Mutations in a nanobody against a Bacteroides helix-turn-helix regulator

The target is a helix-turn-helix transcriptional regulator from Bacteroides: MHDIVTQRLNQFLVEKNITYKELSGMILMSETSLCRKLTGSRSLDLHTLISIVACLPDVSSEWLLRGKGRVCNSSSSISSDVLVEELKMENNLLKRKIQVLQELLEFKMEKIRAENGNIKK

The starting binder is this nanobody, numbered sequentially along its chain: EVQLVESGGGLVQPGRSLTLSCAASGFTFSFFNMGWYRQAPGKQRELVAAIGYGDPSYADSVKGRFTISRDNAKNSIYLQMNSLRPEDTALYYCAAGEVTPGYTIYWGQGTQVTVSS

Co-folded model of the target and the binder:
């Protein structure tokens, strides 16, 4: 059985194409022992977690422990202006989608009201 | 500076036992993962046994025959090698992994183990 921290570690390893063999060599642990800890056959102990995080400085401890923020530590900055503009564009697109759905809902409500009126006549 | 000095290698007959030692200096021993690697001629270096804070792990080929131990008071690790086989013949290296950002691995010079009749 995996705890959530172990699940997040495995997700990070897959995203970075890091195999258990490669990771085991980085932290001085047999591949078999590491595999058991990361697949849930044995519990993931604190020492092993600390060793993994030490050799993988890109993984965000906030994301790993709390599930919040980015998966990776951001040391390369995307300009905040560029990120703000991308978010504005996505926000505007979502607002437009909401408006279209509201208009469609209103059209369907009018159609239902018209059909009810025809039934009475 | 980090130093790792291996000792205890030698020539032994198949089926016999040998104990390797590694004395460490130049760092806070208890903060390091420690291990033994070996390299036979023409082959890649492979992990034999490793030990962190007392939780050992072993290569499948040596499980049940080799035992790694750690003595923090003496800044040393040991490898008890029982039921030695000719395929265990290799240069055995002590390794230390620093558990800090960057994770540097330090290597000793090696001690030769030869298993032959």
């Amino acid at each position: 059985m995996h705890d959530i921290v172990t699940q997040r570690l495995n997700q990070f390893l897959v995203e970075k194409n890091i195999t258990y063999k490669e990771l085991s060599g980085m932290i001085l642990m047999s591949e078999t022992s590491l595999c058991r800890k990361l697949t849930g056959s044995r519990s993931l102990d604190l020492h092993t977690l600390i060793s993994i995080v030490a050799c993988l400085p890109d993984v965000s401890s906030e994301w790993l422990l709390r599930g919040k923020g980015r998966v990776c530590n951001s040391s390369s900055s995307i300009s905040s202006d560029v990120l703000v503009e991308e978010l504005k564009m996505e926000n505007n697109l979502l607002k437009r989608k909401i408006q279209v759905l509201q208009e469609l809902l209103e059209f369907k409500m009018e159609k239902i009201r018209a059909e009810n009126g025809n039934i009475k006549k | 500076e980090v130093q790792l000095v291996e000792s205890g290698g030698g020539l032994v007959q198949p089926g016999r036992s040998l104990t390797l030692s590694c004395a460490a200096s130049g760092f806070t021993f208890s903060f390091f993962n420690m291990g033994w690697y070996r390299q036979a001629p023409g082959k890649q270096r492979e992990l034999v046994a490793a030990i962190g804070y007392g939780d050992p792990s072993y290569a499948d080929s040596v499980k049940g025959r080799f035992t790694i131990s750690r003595d923090n008071a003496k800044n040393s690790i040991y490898l008890q090698m029982n039921s030695l086989r000719p395929e265990d013949t290799a240069l055995y290296y002590c390794a230390a992994g620093e558990v800090t950002p960057g994770y540097t691995i330090y290597w000793g010079q090696g001690t030769q183990v030869t298993v032959s009749s």

Every structure and every effect on binding that follows is computed rather than measured.

Trial 1. If we give the starting binder N33K, Y58N and T100M, it is predicted to bind much less strongly. Binder Asn33 was hydrogen bonding to the target's His47, Ser51 and Ile27 backbone, while the other two residues only grazed the surface. A long, charged lysine may fit poorly where a compact amide sat, but the variant cannot be placed reliably, so that is an inference. The start remains our working design.

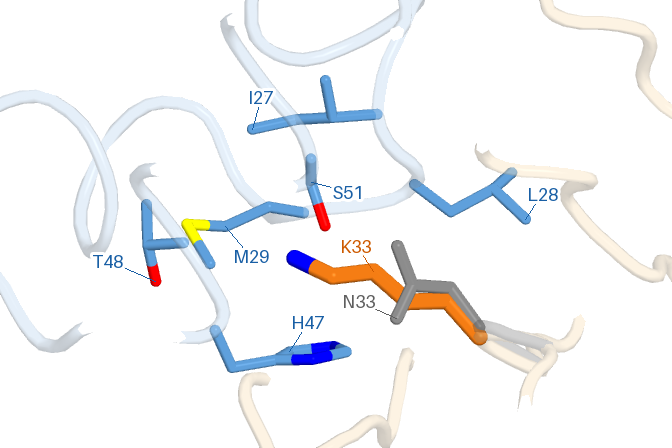
N33K overlaid on the earlier pose near target Ile27, His47 and Ser51, with the old side chain gray, the new one orange and target residues blue. Only one of the repeated predictions is pictured each time, with dashes for its possible hydrogen bonds; some don't hold up in repeat predictions, and the text doesn't count them.

Trial 2. The modeled complex suggests that D55E, S57K and Y103F greatly loosen binding. They disturb separate patches. Binder Asp55 formed salt bridges with target Lys37 and Arg42, and binder Ser57 hydrogen bonded to the backbone of target Ser30. Binder Tyr103 lay against the target's Met26, Ile27, Ser51, Ala54 and Cys55. Two of the swaps look mild, but no trustworthy pose emerges to show which change hurts.

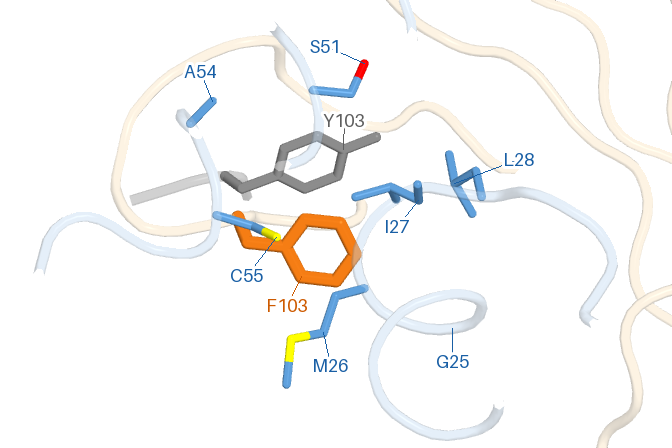
Y103F overlaid on the earlier pose, among target Met26, Ile27, Ala54 and Cys55.

Trial 3. Should we make S57R, V99L and Y103L, recognition of the target is expected to deteriorate sharply. Again a long, positive side chain replaces the binder's small serine beside target Ser30. Leucines replace both the broad ring of binder Tyr103 and binder Val99, which rested on target Ile50. Any of these could spoil the fit, and the new contacts are too uncertain to read.

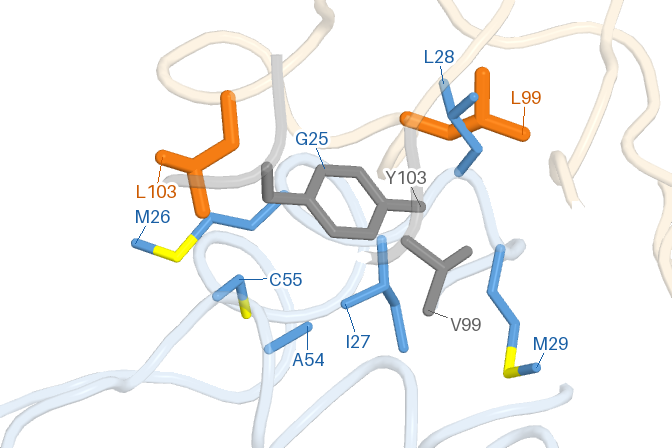
Y103L and V99L overlaid on the earlier pose, near target Met26, Ile27 and Ala54.

Trial 4. With T100W and G102S, predicted affinity falls steeply. Both positions lie in the binder's third recognition loop, CDR3, and only brushed target Ala54, so the old contacts explain little. The variant has no convincing placement. Perhaps the bulky tryptophan, or the loss of a flexible glycine, reshapes the loop.

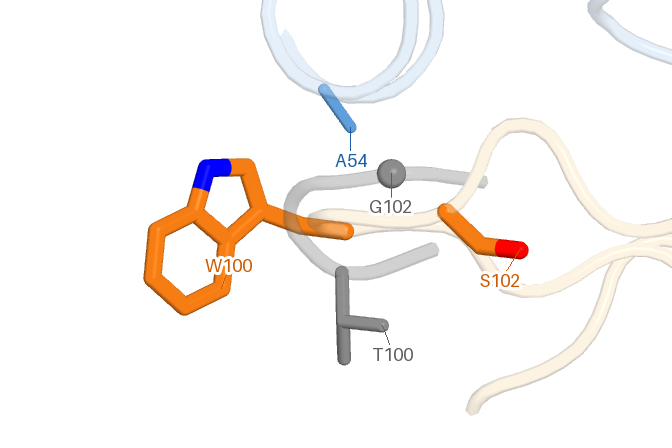
T100W and G102S overlaid on the earlier pose, beside target Ala54.

Trial 5. If the binder takes V99Y and Y103L, it is expected to bind far less strongly. CDR3 gains a ring where valine met target Ile50 and loses the one that covered target Met26 and Cys55. We have no dependable pose, but a tyrosine nearby apparently cannot stand in for binder Tyr103, or brings trouble of its own.

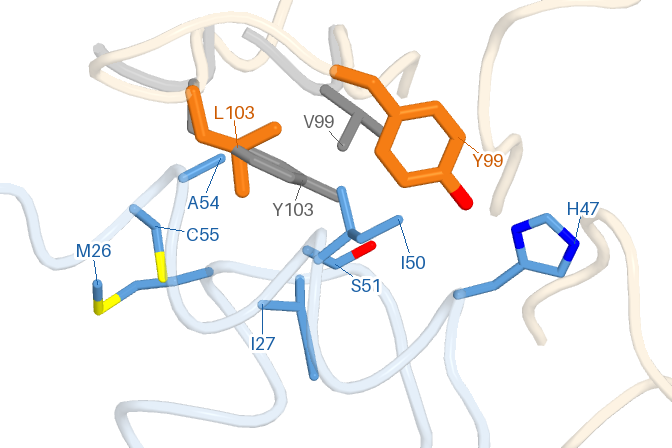
Y103L and V99Y with target Met26, Ile50, Ala54 and Cys55.

Trial 6. The modeled complex suggests that G97L, V99I and T100Y tighten binding. Binder Gly97 scarcely reached target Leu28, whereas Leu97 packs against target Ile27 and Leu28, plausibly burying more nonpolar surface. Binder Ile99 rests on target Ala54 instead of Ile50, and binder Tyr100 makes no lasting contact. Other residues adjust: binder Phe32 settles onto target His47, Ile50 and Ser51, while binder Tyr103 lets go of target Ile27 and Ser51. We cannot divide the credit, and all three mutations enter the working design.

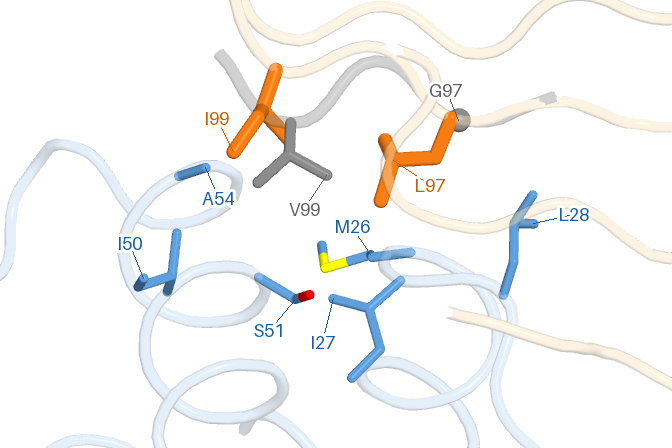
V99I and G97L with target Ile27, Leu28, Ile50 and Ala54.

Trial 7. Should we add A50Y, Y53L and L97F, predicted recognition deteriorates badly, leaving no credible pose. Binder Ala50 sat at the edge of target Leu28 and Met29, and binder Leu97 already met Leu28, so rings at both positions may crowd that patch. The binder also loses Tyr53, which lay against target His47.

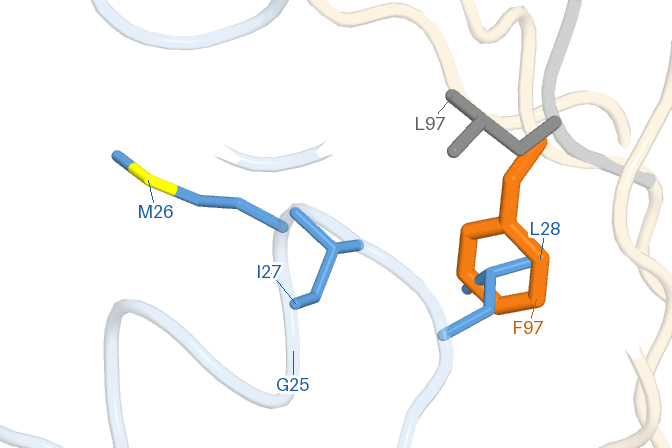
L97F overlaid on the earlier pose, near target Ile27 and Leu28.

Trial 8. With F32I, Y53V and Y103I, computed affinity drops a long way. Binder Phe32 and Tyr53 both touched target His47, while binder Tyr103 packed against target Met26 and Cys55 and hydrogen bonded to the Met26 backbone. Smaller, branched side chains probably cannot cover the same surface as these rings, though the variant's position is too doubtful to confirm it.

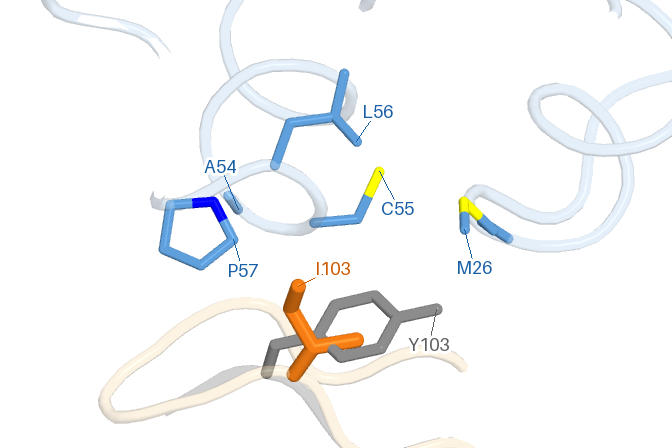
Y103I overlaid on the earlier pose, near target Met26, Cys55 and Pro57.

Trial 9. If we introduce N33L, M34I and Y53T, the binder is predicted to hold the target much more weakly. Leucine is about the size of binder Asn33, but its side chain cannot hydrogen bond in the polar site by target His47. Threonine removes the binder's ring from that same histidine, and binder Met34 was hardly in contact. Without a reliable pose, the lost amide and ring are only suspects.

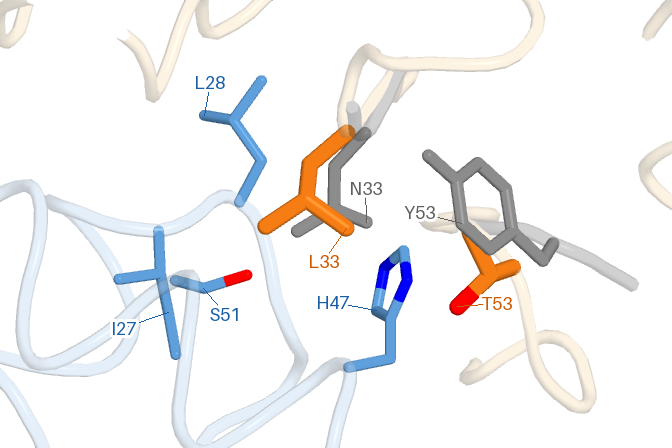
N33L and Y53T overlaid on the earlier pose, near target Ile27, His47 and Ser51.

Trial 10. Modeling suggests that Y53S and S57Y loosen binding severely. In effect, a tyrosine and a serine trade places in the binder's CDR2. Target His47 loses an aromatic partner, and a large ring arrives where serine fitted against target Ser30. The sizes may be mismatched at either site, but no clear pose tells us.

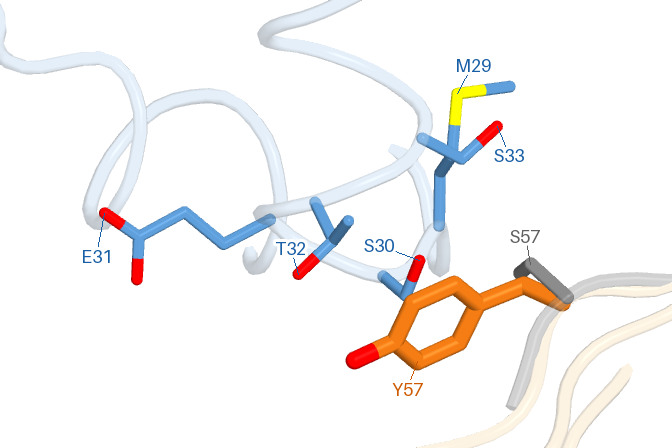
S57Y overlaid on the earlier pose, along target Met29 to Ser33.

Trial 11. Should we make F32M, Y53L and Y103I, recognition is expected to become far poorer. The binder's rings facing target His47 and Met26 again give way to nonaromatic side chains, and again the complex is poorly defined. Hydrophobic character alone seems insufficient at one or more of these positions.

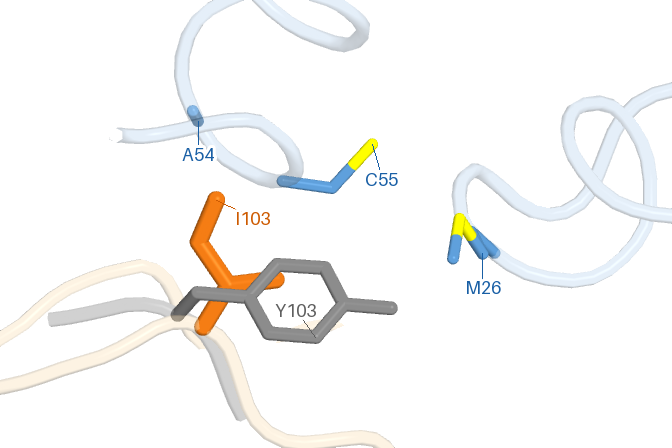
Y103I overlaid on the earlier pose, beside target Met26, Ala54 and Cys55.

Trial 12. With A95I and A96F, modeled affinity falls sharply. At the base of CDR3, binder Ile95 meets target Leu28 as alanine did, and binder Phe96 finds no stable partner. Elsewhere, binder Phe31 picks up target Ile50, and binder Asn33 and Ala50 reach target Leu28, but binder Phe32 comes off target His47, Ile50 and Ser51. The added bulk seems to act indirectly, exchanging useful contacts for less useful ones.

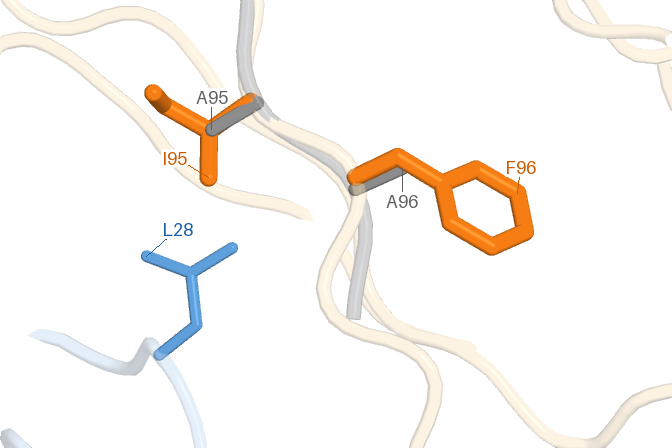
A95I and A96F beside target Leu28, with the old binder overlaid on the new pose.

Trial 13. If the binder carries M34F and Y53L, it is predicted to bind less strongly. Locally little changes: binder Leu53 still lies against target His47, and binder Phe34 only skims target Leu28. Binder Ile99 even gains target Ser51. Yet binder Phe32 again loses its packing on the target's His47, Ile50 and Ser51, which may account for the decline.

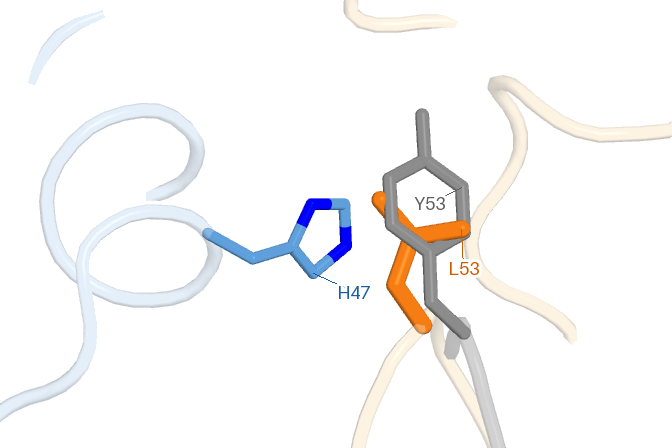
Y53L beside target His47.

Trial 14. The modeled complex suggests that F29S and S57N tighten binding. Binder Asn57 keeps serine's packing and backbone hydrogen bond at target Ser30, adds a hydrogen bond to that residue's side chain, and reaches target Ser33. A slightly longer, neutral amide appears well matched to these small polar residues. Binder position 29 has no persistent contact before or after, so Asn57 is the likelier cause, though it is not tested alone. Both mutations join the working design.

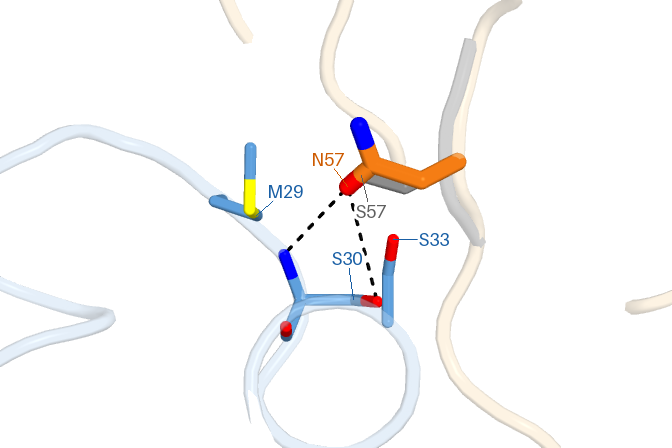
S57N near target Met29, Ser30 and Ser33, with the old binder overlaid on the new pose.

Trial 15. Should we make Y58I and A59V, predicted recognition deteriorates. Both binder residues were only marginally in touch with target Ser30, and Ile58 loses even that. Their neighbor Asn57 slips off target Ser33, perhaps because the branched side chains shift the strand. Binder Lys63 is no longer close to the like charge of target Arg36, but any relief appears too small to compensate.

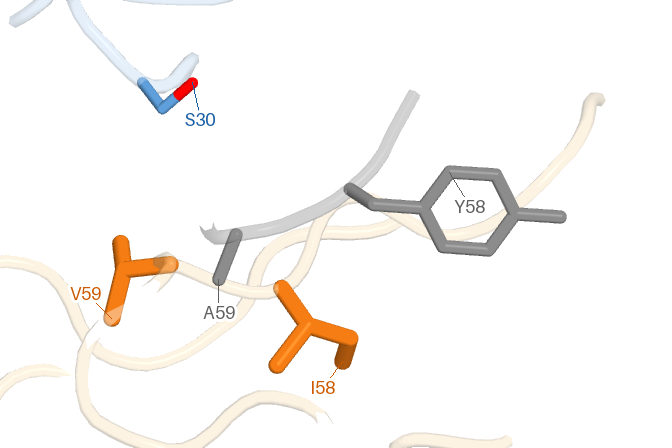
A59V and Y58I near target Ser30.

Trial 16. With F32H and G52H, computed affinity falls. Binder His52 reaches much further than glycine, packing against target Met29, His47 and Thr48 and hydrogen bonding to target Ser51. However, binder His32 keeps none of phenylalanine's steady contacts, and binder Asn33 loses its hydrogen bonds to target Ile27 and His47. The new CDR2 contacts seem not to repay what CDR1 gives up.

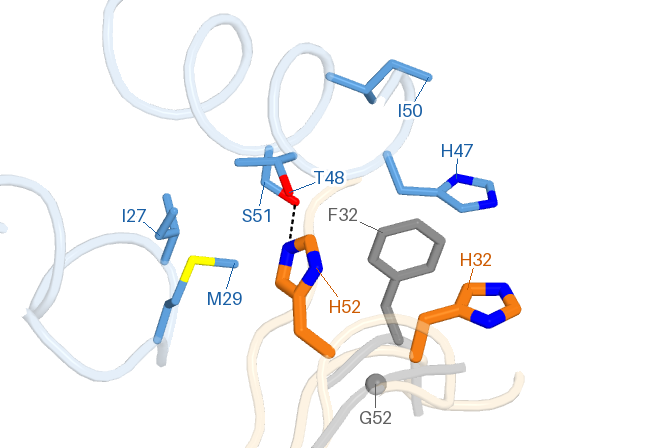
G52H and F32H with target Met29, His47, Thr48 and Ser51.

Trial 17. If we apply F32T, Y58D and L97A, the binder is expected to bind far less strongly. Binder Asp58 forms salt bridges with target Lys37 and Arg42, though it also approaches the negative target Asp45. Binder Thr32 hardly reaches target His47, and binder Ala97 keeps target Leu28 but loses Ile27. The whole pose shifts, and binder Asn57 gives up its packing and backbone bond at target Ser30 while gaining a bond to target Arg42. The new charge pairs apparently cannot make up for the lost fit.

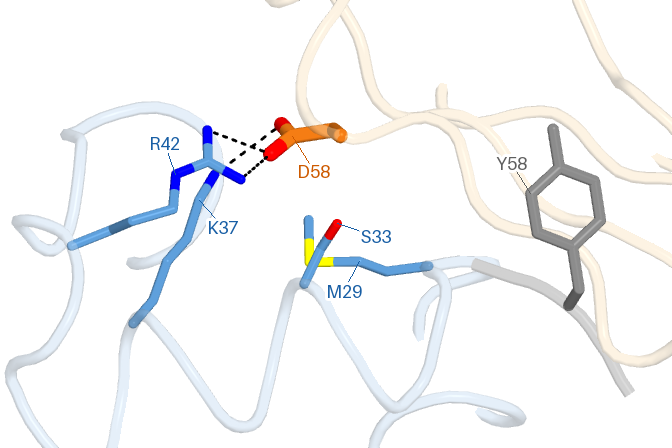
Y58D near target Lys37 and Arg42, with the old binder overlaid on the new pose.

The best design overall is the working design from trial 14, which carries F29S, S57N, G97L, V99I and T100Y. It is predicted to bind far better than the start, with moderate confidence in the modeled interface. Its sequence is: EVQLVESGGGLVQPGRSLTLSCAASGFTSSFFNMGWYRQAPGKQRELVAAIGYGDPNYADSVKGRFTISRDNAKNSIYLQMNSLRPEDTALYYCAALEIYPGYTIYWGQGTQVTVSS

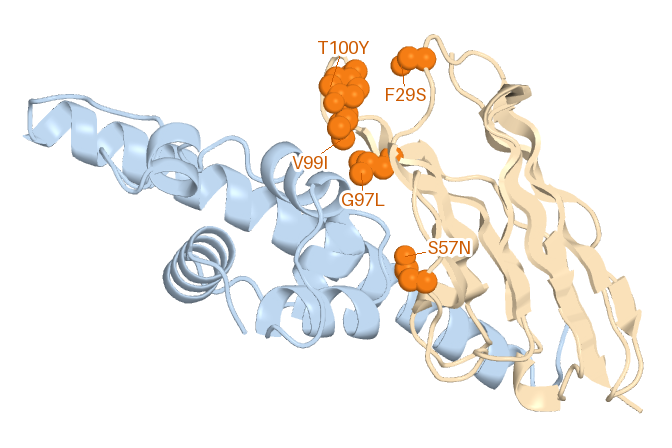
The final complex, with the target pale blue, the binder pale orange and the side chains that differ from the start as orange spheres.

So what does this target want from a binder? The predictions favor nonpolar cover over the target's Met26 to Met29, supplied by binder Tyr37, Leu47, Ala95, Leu97, Tyr103 and Ile105. Along the target helix from His47 to Cys55, they favor the binder's aromatic Phe32, Tyr53 and Tyr103, with aliphatic Ile99 alongside. They also favor neutral amides in the polar sites: binder Asn33 for the target's His47, Ser51 and Ile27 backbone, and binder Asn57 for its Ser30 and Ser33. The framework contributes too, with binder Gln39 and Gln44 against target Phe107 and binder Asp60 hydrogen bonding to target Thr32.

Because the mutations always come in groups, the cautions for individual binder positions are inferences. The predictions argue against removing those rings, replacing Asn33, putting long positive or bulky side chains at 57, or enlarging Ala95 and Ala96 together. Above all, they favor keeping binder Phe32 seated on the target helix, since the variants that unseat it fare worse even when they gain contacts elsewhere.